The target is a STAS/SEC14 domain-containing protein from Rhizorhapis.

Target sequence: MLSHRLDSKKGIVEIEIDGAADTKSYRTLITDMDQLIAANGKISVLEIVRDIGWLSPGIWWEDLGWSFRHLKDIARVAIVTDKSWIKPIVKMMAGVMSAEVATFALDELDKARSWIAR

Starting minibinder sequence: KSWIERLVDFLVERYPAIRDKIESGDNEFLDVNPEVIENVKAENGDDEEAVEKDAAIGLNYAQHAFVFVLMVLVGEDIAEQNQ

The predicted pose of the binder on its target:
């Protein structure tokens, strides 16, 4: 299950992932992120990963393309998770991103929200 | 051959800088699969079903990130050649 909410004034998208993402929720997220970028120029992303499932081939490709096209449109990324195997993946991606990237434990969500809003 | 492997083969053939990074072994930061598997095992212990499930999911996301990084490096290489 993938859900999201926007803070349009601050240019922040908060994404919650609790299992496998479905195509409809993912495409709604991308549409809203596109609009937020158009209004704000750059956006910040907070991803809360409680549980995560297989990334279907369709979403895999769409997310790859979206991320590449908007590489410079993202100012900050916070990943909030207790899944330890996500951290090496985030570190690899952060090495080629201009965005500030940080990881937080699930019990540090308030800290992550403060950090993403700087 | 998986389709990801075909994409990597295509990029390695077309972009010498990518080929050099892959073939030189100077790509340690790009090969996160061992670390992902190590962390999945440490997190799940002797629960073999959980290890198998999370390893498959973790490698799926690692491949996504790996291709993303390659695309960024290709884009940087193209931009430098066009300056």
């Amino acid at each position: 299950m993938l859900s999201h909410r926007l803070d349009s004034k601050k240019g922040i998208v908060e994404i919650e992932i609790d299992g496998a993402a479905d195509t409809k929720s993912y495409r709604t997220l991308i549409t809203d992120m596109d609009q937020l970028i158009a209004a704000n120029g750059k956006i910040s992303v907070l991803e809360i990963v409680r549980d995560i499932g297989w990334l279907s081939p369709g979403i895999w490709w769409e997310d790859l393309g979206w991320s590449f096209r908007h590489l410079k449109d993202i100012a900050r990324v916070a990943i909030v998770t207790d899944k330890s195997w996500i951290k090496p993946i985030v570190k690899m991606m952060a090495g080629v991103m201009s965005a500030e990237v940080a990881t937080f434990a699930l019990d540090e969500l308030d800290k992550a929200r403060s950090w993403i809003a700087r | 051959k998986s389709w990801i492997e075909r994409l990597v083969d295509f990029l390695v053939e077309r972009y010498p800088a990518i080929r050099d990074k892959i073939e030189s072994g100077d790509n340690e930061f790009l090969d996160v699969n061992p670390e992902v598997i190590e962390n999945v095992k440490a997190e799940n212990g002797d629960d073999e079903e959980a290890v198998e499930k999370d390893a498959a999911i973790g490698l799926n996301y690692a491949q996504h990130a790996f291709v993303f990084v390659l695309m960024v490096l290709v884009g940087e290489d193209i931009a430098e050649q066009n300056q």

All structures and binding outcomes described here are computed, not measured.

The first round makes the binder replacements Ala56→Ile + Tyr61→Gln, and the predicted effect is strongly negative. Both sit in helix 3, where Ala56 only grazes target Trp54, while Tyr61 rests against target Ile52 and Leu55 and hydrogen-bonds to the backbone of Gly53. The variant cannot be placed reliably on the target. Losing an aromatic ring suited to this hydrophobic loop is a plausible cause, though Ile56 may contribute.

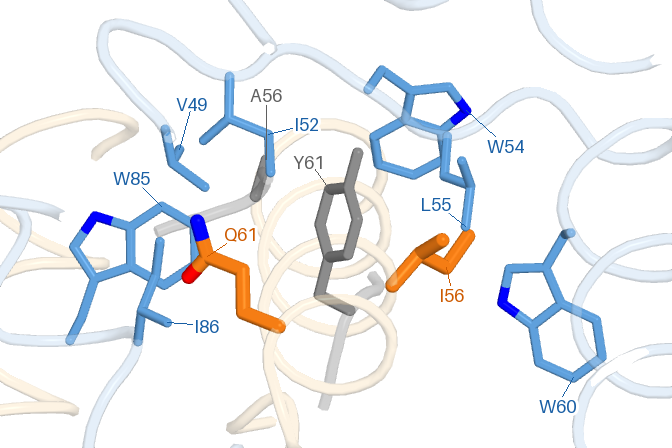
Tyr61→Gln and Ala56→Ile near target Ile52, Trp54 and Leu55, with the variant laid onto the earlier pose, old side chains in gray, new ones in orange and target residues in blue. These views use one predicted model apiece and draw its polar contacts as dashes; the description keeps to bonds found in a majority of the models.

Asn39→Asp + Val69→Glu is computed to be unfavorable. In helix 2, Asp39 keeps the asparagine's contact with target Trp85 but loses Ser84. In helix 3, Glu69 keeps the valine's contact with target Val96 but loses Met92. Both replacements bring a negative charge to a largely nonpolar surface, where shedding water is probably costly.

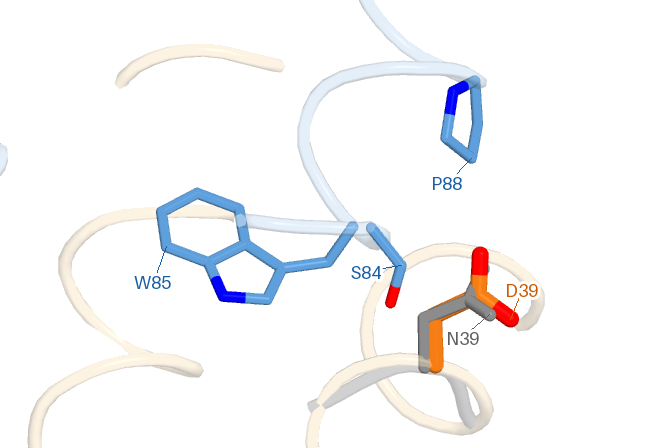
Asn39→Asp beside target Ser84, Trp85 and Pro88.

With Asn60→Ser + His64→Gly + Ala65→Gly, the predicted effect is strongly negative. In the parent sequence, Asn60 lies against target Trp54 and Leu55 and hydrogen-bonds to the Leu55 backbone. His64 nestles among target Leu55, Trp60, Asp63 and Leu64, with a hydrogen bond to Asp63, and Ala65 touches target Met93. No dependable complex emerges for the variant. The replacements strip side-chain bulk from the middle of the interface, and adjacent glycines may also loosen helix 3.

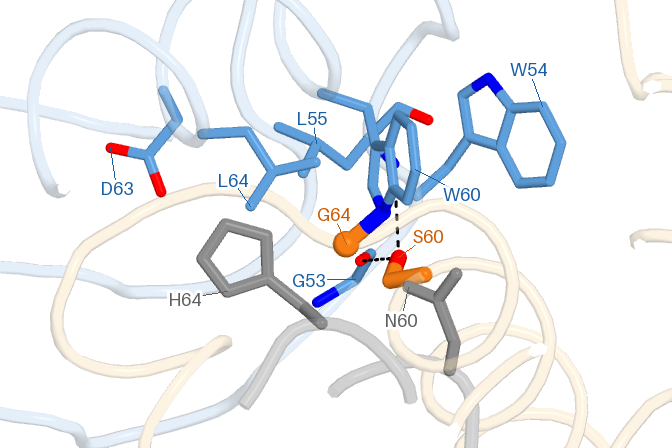
His64→Gly and Asn60→Ser near target Trp54, Leu55, Trp60, Asp63 and Leu64.

The next round, Asn39→Leu + Phe66→Leu, is computed to be favorable. Leu39 retains target Ser84 and Trp85 and also reaches Pro88, a patch whose rings should suit a nonpolar side chain. Leu66 only brushes target Met92, which the phenylalanine pressed against, and binder Phe68 picks up target Leu71. The added packing makes Leu39 the likelier source of the gain, but the replacements are not separated here. Both carry forward into the new parent sequence.

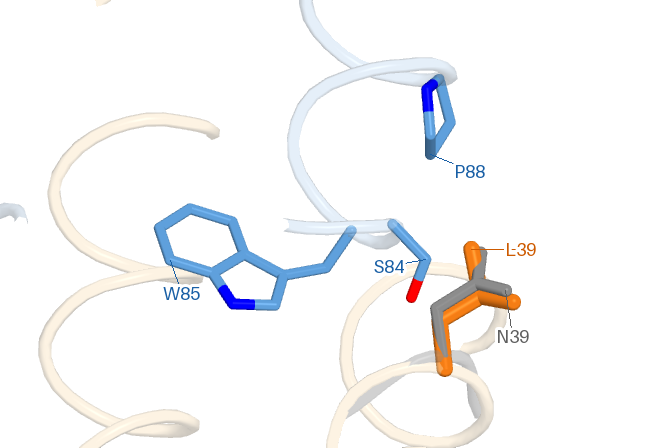
Asn39→Leu beside target Ser84, Trp85 and Pro88.

For Asp54→Glu + Asn60→Gln, the predicted effect is essentially neutral. Glu54 preserves the aspartate's salt bridge to target Lys83 and adds packing and a hydrogen bond with Trp85. Gln60 keeps the hydrogen bond to the target's Leu55 backbone and extends its packing from Trp54 to Leu55 and Trp60, but loses the backbone hydrogen bond to Trp60. Meanwhile, binder Ile57 leaves target Trp85 and binder His64 leaves target Leu55. The longer side chains seem to take over their neighbors' contacts for no net gain, and the parent sequence stays.

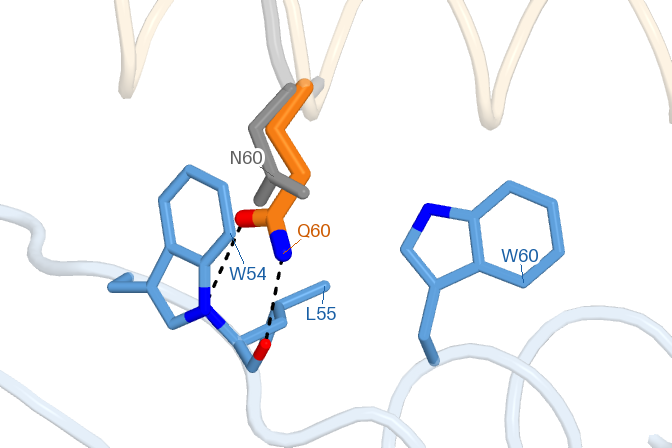
Asn60→Gln next to target Trp54, Leu55 and Trp60.

His64→Ala + Ala65→Ile has a negative predicted effect. Of the histidine's partners, Ala64 keeps only target Trp60, giving up Leu55, Leu64 and the hydrogen bond to Asp63. Ile65 reaches beyond target Met93 to Ile89 and Met92, while binder Met71 loses target Leu64. The extra hydrophobic contact apparently cannot make up for the vacated site at position 64, and the branched isoleucine may itself be a tight fit.

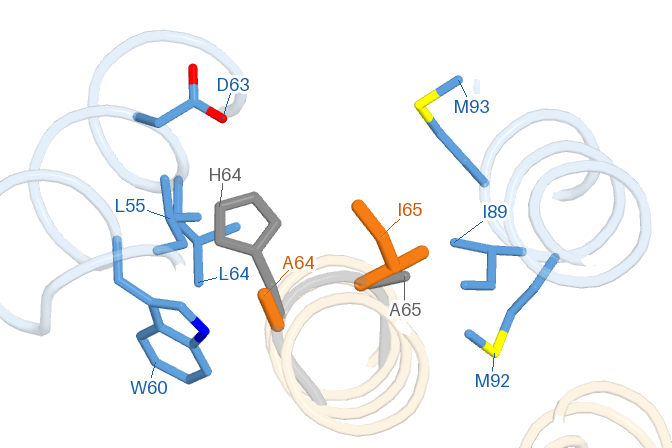
His64→Ala and Ala65→Ile among target Leu55, Trp60, Asp63, Leu64, Ile89, Met92 and Met93.

Glu43→Asn + Gly58→Val is computed to be highly unfavorable. Glu43, in helix 2, touches target Lys83 and hydrogen-bonds to Ser84 and its backbone, whereas the shorter Asn43 makes no lasting contact. Val58 presses on target Trp85, which the glycine merely skimmed. Binder Leu39 loses target Ser84 and Trp85, and binder Glu35 loses target Pro88. Helix 2 seems to peel away, whether from losing its polar anchor, from being pushed by the valine, or both.

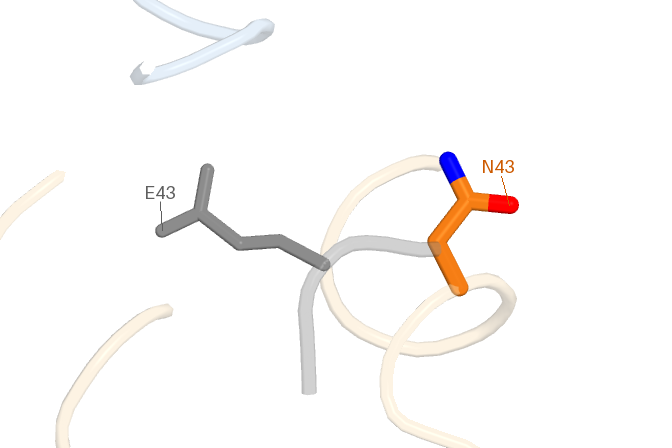
Glu43→Asn, with the old binder laid onto the new pose and no target residue near enough to be drawn.

The predicted effect of Leu39→Asn + Asn60→Gln is negative. Back at asparagine, position 39 still meets target Ser84 and Trp85 but no longer Pro88, and binder Phe68 loses target Leu71. Gln60 again spreads across target Trp54, Leu55 and Trp60, while binder His64 loses Leu55. Since Gln60 was part of a neutral pair earlier, the decline points toward the loss of Leu39, supporting a nonpolar side chain there.

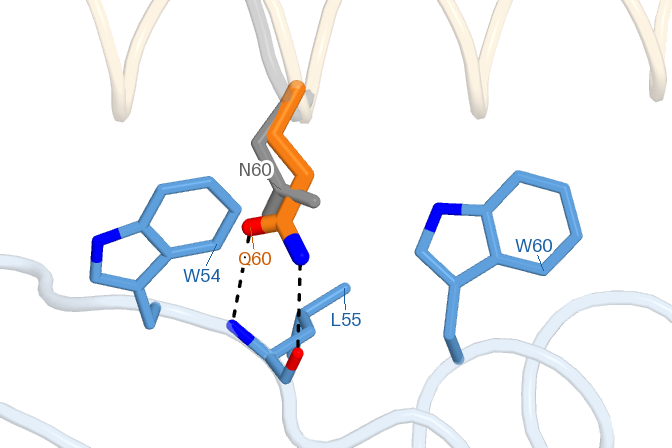
Asn60→Gln alongside target Trp54, Leu55 and Trp60.

Further along helix 3, Val67→Lys + Met71→Thr is computed to be unfavorable. Lys67 touches target Trp60 and Leu64 as the valine did, but brings a charge with no salt-bridge partner. The shorter Thr71 keeps target Phe68 and loses the methionine's contact with target Leu64. Binder Asn60 also loses its backbone hydrogen bond to target Trp60. This aromatic and aliphatic face of the target probably prefers the original hydrophobic pair.

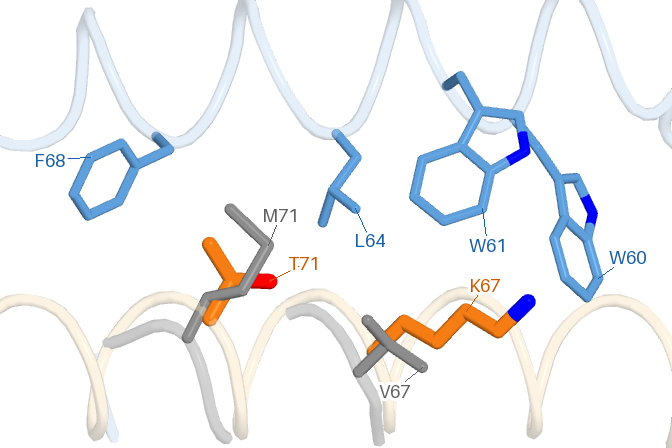
Val67→Lys and Met71→Thr facing target Trp60, Trp61, Leu64 and Phe68.

In helix 2, Val32→Asn + Glu35→Phe has a strongly negative predicted effect. Val32 spans target Pro88 and Met92, whereas the polar Asn32 meets only Met92. Phe35 touches target Pro88 just as the glutamate did, finding no new partner, and binder Leu39 loses target Ser84. Poorer hydrophobic cover of Pro88 may matter, but these modest shifts do not fully explain so large a drop.

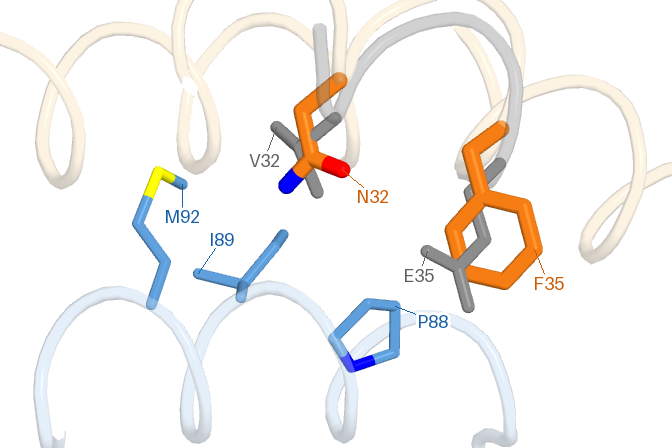
Val32→Asn and Glu35→Phe near target Pro88, Ile89 and Met92.

Phe29→Trp + Tyr61→Ala is computed to be very unfavorable. In the parent sequence, Phe29 of helix 2 lies against target Met92, and Tyr61 holds the target's Ile52–Leu55 loop. The variant has no trustworthy placement on the target. The larger tryptophan could be disruptive, but the same result with both glutamine and alanine at position 61 suggests that the tyrosine is an anchor.

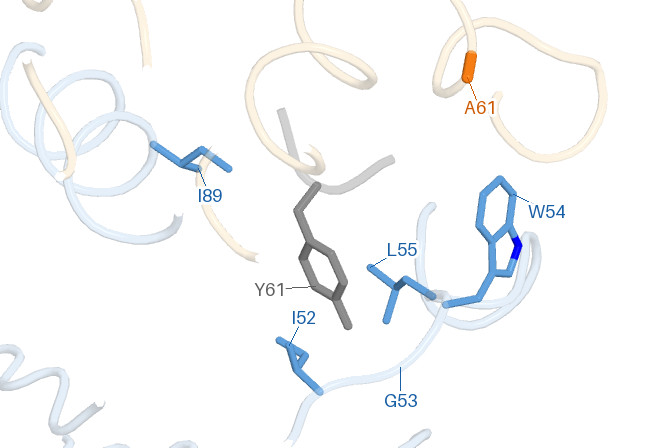
Tyr61→Ala near target Ile52, Gly53, Trp54 and Leu55, with the variant laid onto the earlier pose.

For Gly58→Ala + Ala65→Lys + Val69→Ala, the predicted effect is negative. Ala58 makes fuller contact with target Trp85 than the glycine did, while binder Ile57 loses it. Lys65 keeps target Met93, adds Ile89 and forms a salt bridge with Asp63. Ala69 retains target Val96 but, like Glu69 earlier, loses Met92. The salt bridge is not enough to lift this combination, perhaps because packing thins at position 69 or the lysine sits poorly among hydrophobic residues.

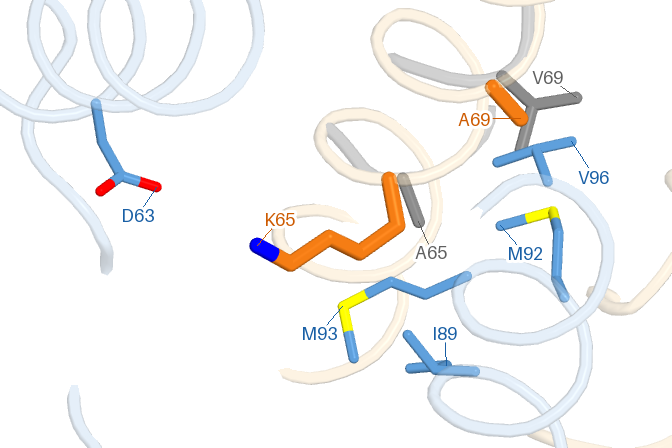
Ala65→Lys and Val69→Ala near target Asp63, Ile89, Met92, Met93 and Val96.

Asn60→Ser + His64→Gly + Ala65→Gly returns, now on the parent sequence containing Leu39 and Leu66, and is computed to be strongly unfavorable. The side chains that met target Trp54, Leu55, Trp60, Asp63, Leu64 and Met93 are cut back, and again no reliable complex forms in the model. The earlier gain evidently cannot offset hollowing out this part of helix 3.

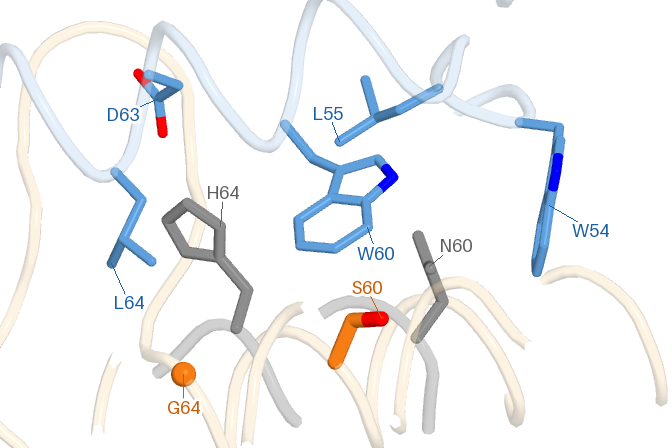
His64→Gly and Asn60→Ser beside target Trp54, Leu55, Trp60, Asp63 and Leu64.

With Asp26→Tyr + His64→Lys + Ala65→Gly, the predicted effect is strongly positive. Lys64 keeps the histidine's packing against target Leu55, Trp60, Asp63 and Leu64, and forms a salt bridge with Asp63 in place of the histidine's hydrogen bonds. Its long hydrocarbon stem and charged tip seem well matched to a hydrophobic site with an acid at its rim. Gly65 only skims target Met92 and Met93, so glycine here cannot alone explain the earlier collapses. Position 26, in helix 2, has no persistent target contact before or after, though nearby Glu28 takes over from Phe29 against target Met92. Lys64 offers the clearest explanation, but it is not tested alone. All three replacements enter the parent sequence.

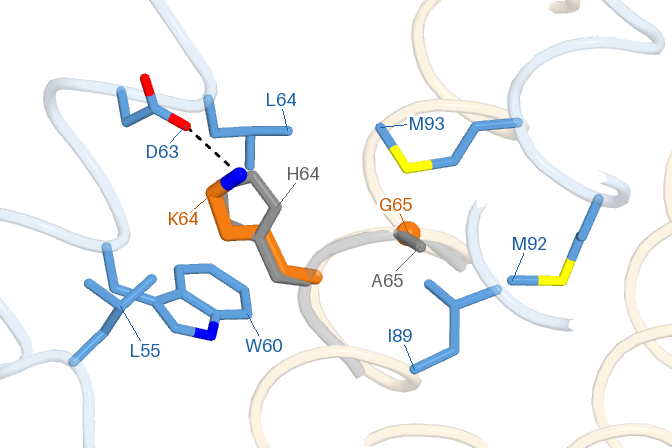
His64→Lys and Ala65→Gly among target Leu55, Trp60, Asp63, Leu64, Met92 and Met93.

The round with Val40→Met + Val67→Asp is computed to be highly unfavorable. Met40, in helix 2, loses the valine's hold on target Trp85. Asp67 still touches target Trp60 and Leu64 and even hydrogen-bonds to Trp60, but, like Lys67, it puts a charge on a nonpolar surface. The disturbance appears to spread, as binder Asp54 loses its salt bridge to target Lys83, binder Ile57 leaves target Ile52, and binder Asn60 loses its backbone hydrogen bond to target Trp60.

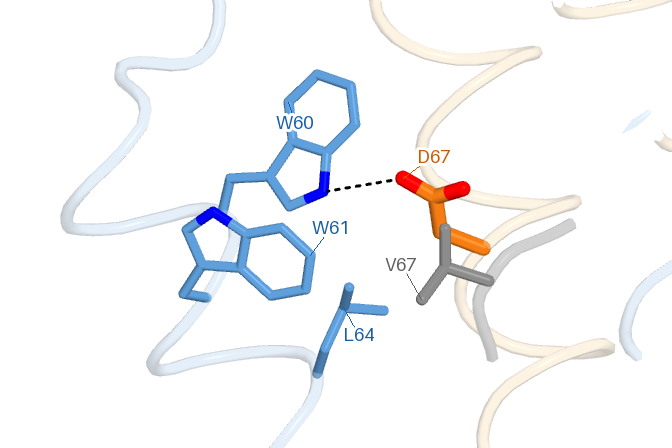
Val67→Asp facing target Trp60, Trp61 and Leu64.

Glu52→Arg + Asp54→Glu + Asn60→Gln has a strongly negative predicted effect. Position 52, in helix 3, makes no stable target contact in either form. Glu54 keeps the salt bridge to target Lys83 and again adds Trp85, while Gln60 again covers target Trp54, Leu55 and Trp60. Binder Ile57 trades target Trp85 for Trp54, binder Lys64 keeps its salt bridge but loses packing against target Asp63, and binder Val67 loses target Trp60. Glu54 and Gln60 were neutral together on an earlier parent sequence, so the cause may be the charge reversal at position 52 or a poorer fit beside Lys64 and Gly65. The contacts do not settle which.

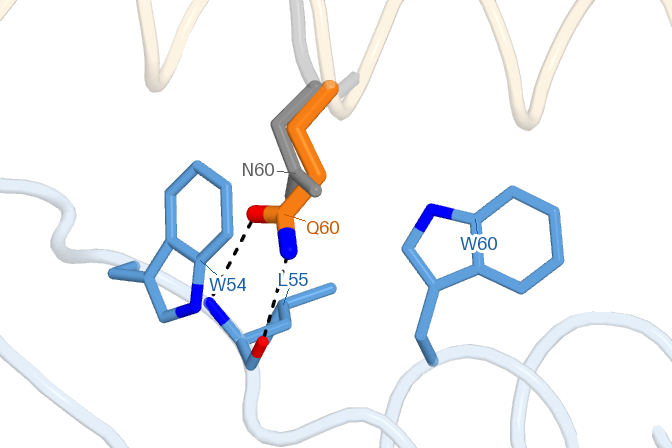
Asn60→Gln near target Trp54, Leu55 and Trp60.

The best design overall carries Asp26→Tyr + Asn39→Leu + His64→Lys + Ala65→Gly + Phe66→Leu. Its predicted binding is much better than that of the starting design, and its interface is modelled with confidence.

Final sequence: KSWIERLVDFLVERYPAIRDKIESGYNEFLDVNPEVIELVKAENGDDEEAVEKDAAIGLNYAQKGLVFVLMVLVGEDIAEQNQ

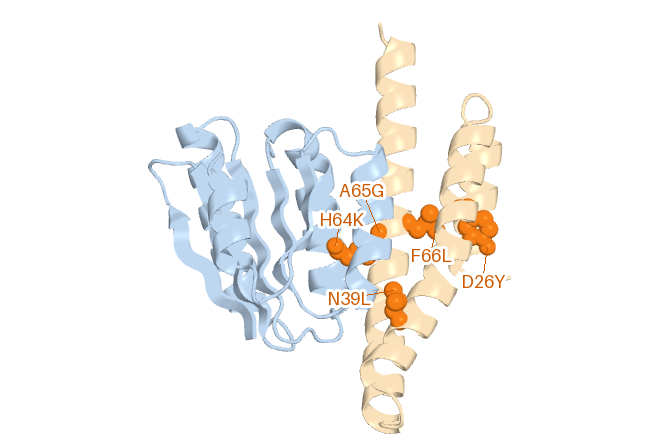
The whole final complex, with the target in pale blue, the binder in pale orange and the side chains that differ from the start as orange spheres.

Against this target, the predictions favor hydrophobic packing from helices 2 and 3, secured by well-placed polar groups, although every position was varied in combination with others. In helix 3, they favor a long, positively charged side chain at position 64 that lies against target Leu55, Trp60 and Leu64 and pairs with Asp63. Binder Tyr61 and Asn60 hold the target's Ile52–Leu55 loop through packing and hydrogen bonds to its backbone, and binder Asp54 pairs with target Lys83. Nonpolar residues at binder positions 67, 68, 69, 71 and 72 cover the surface formed by target Trp60, Leu64, Phe68, Leu71, Met92, Met93 and Val96. In helix 2, the preference is for aliphatic side chains at positions 32, 39 and 40 over target Trp85, Pro88 and Met92, with a glutamate at 43 to reach target Ser84.

The predictions disfavor variants that remove the ring at binder position 61, shrink position 64, enlarge the small residues at 58 and 65, or put charge at 39, 67 or 69. They favor a new hydrogen bond or salt bridge where it preserves the surrounding packing, as that of Lys64 does.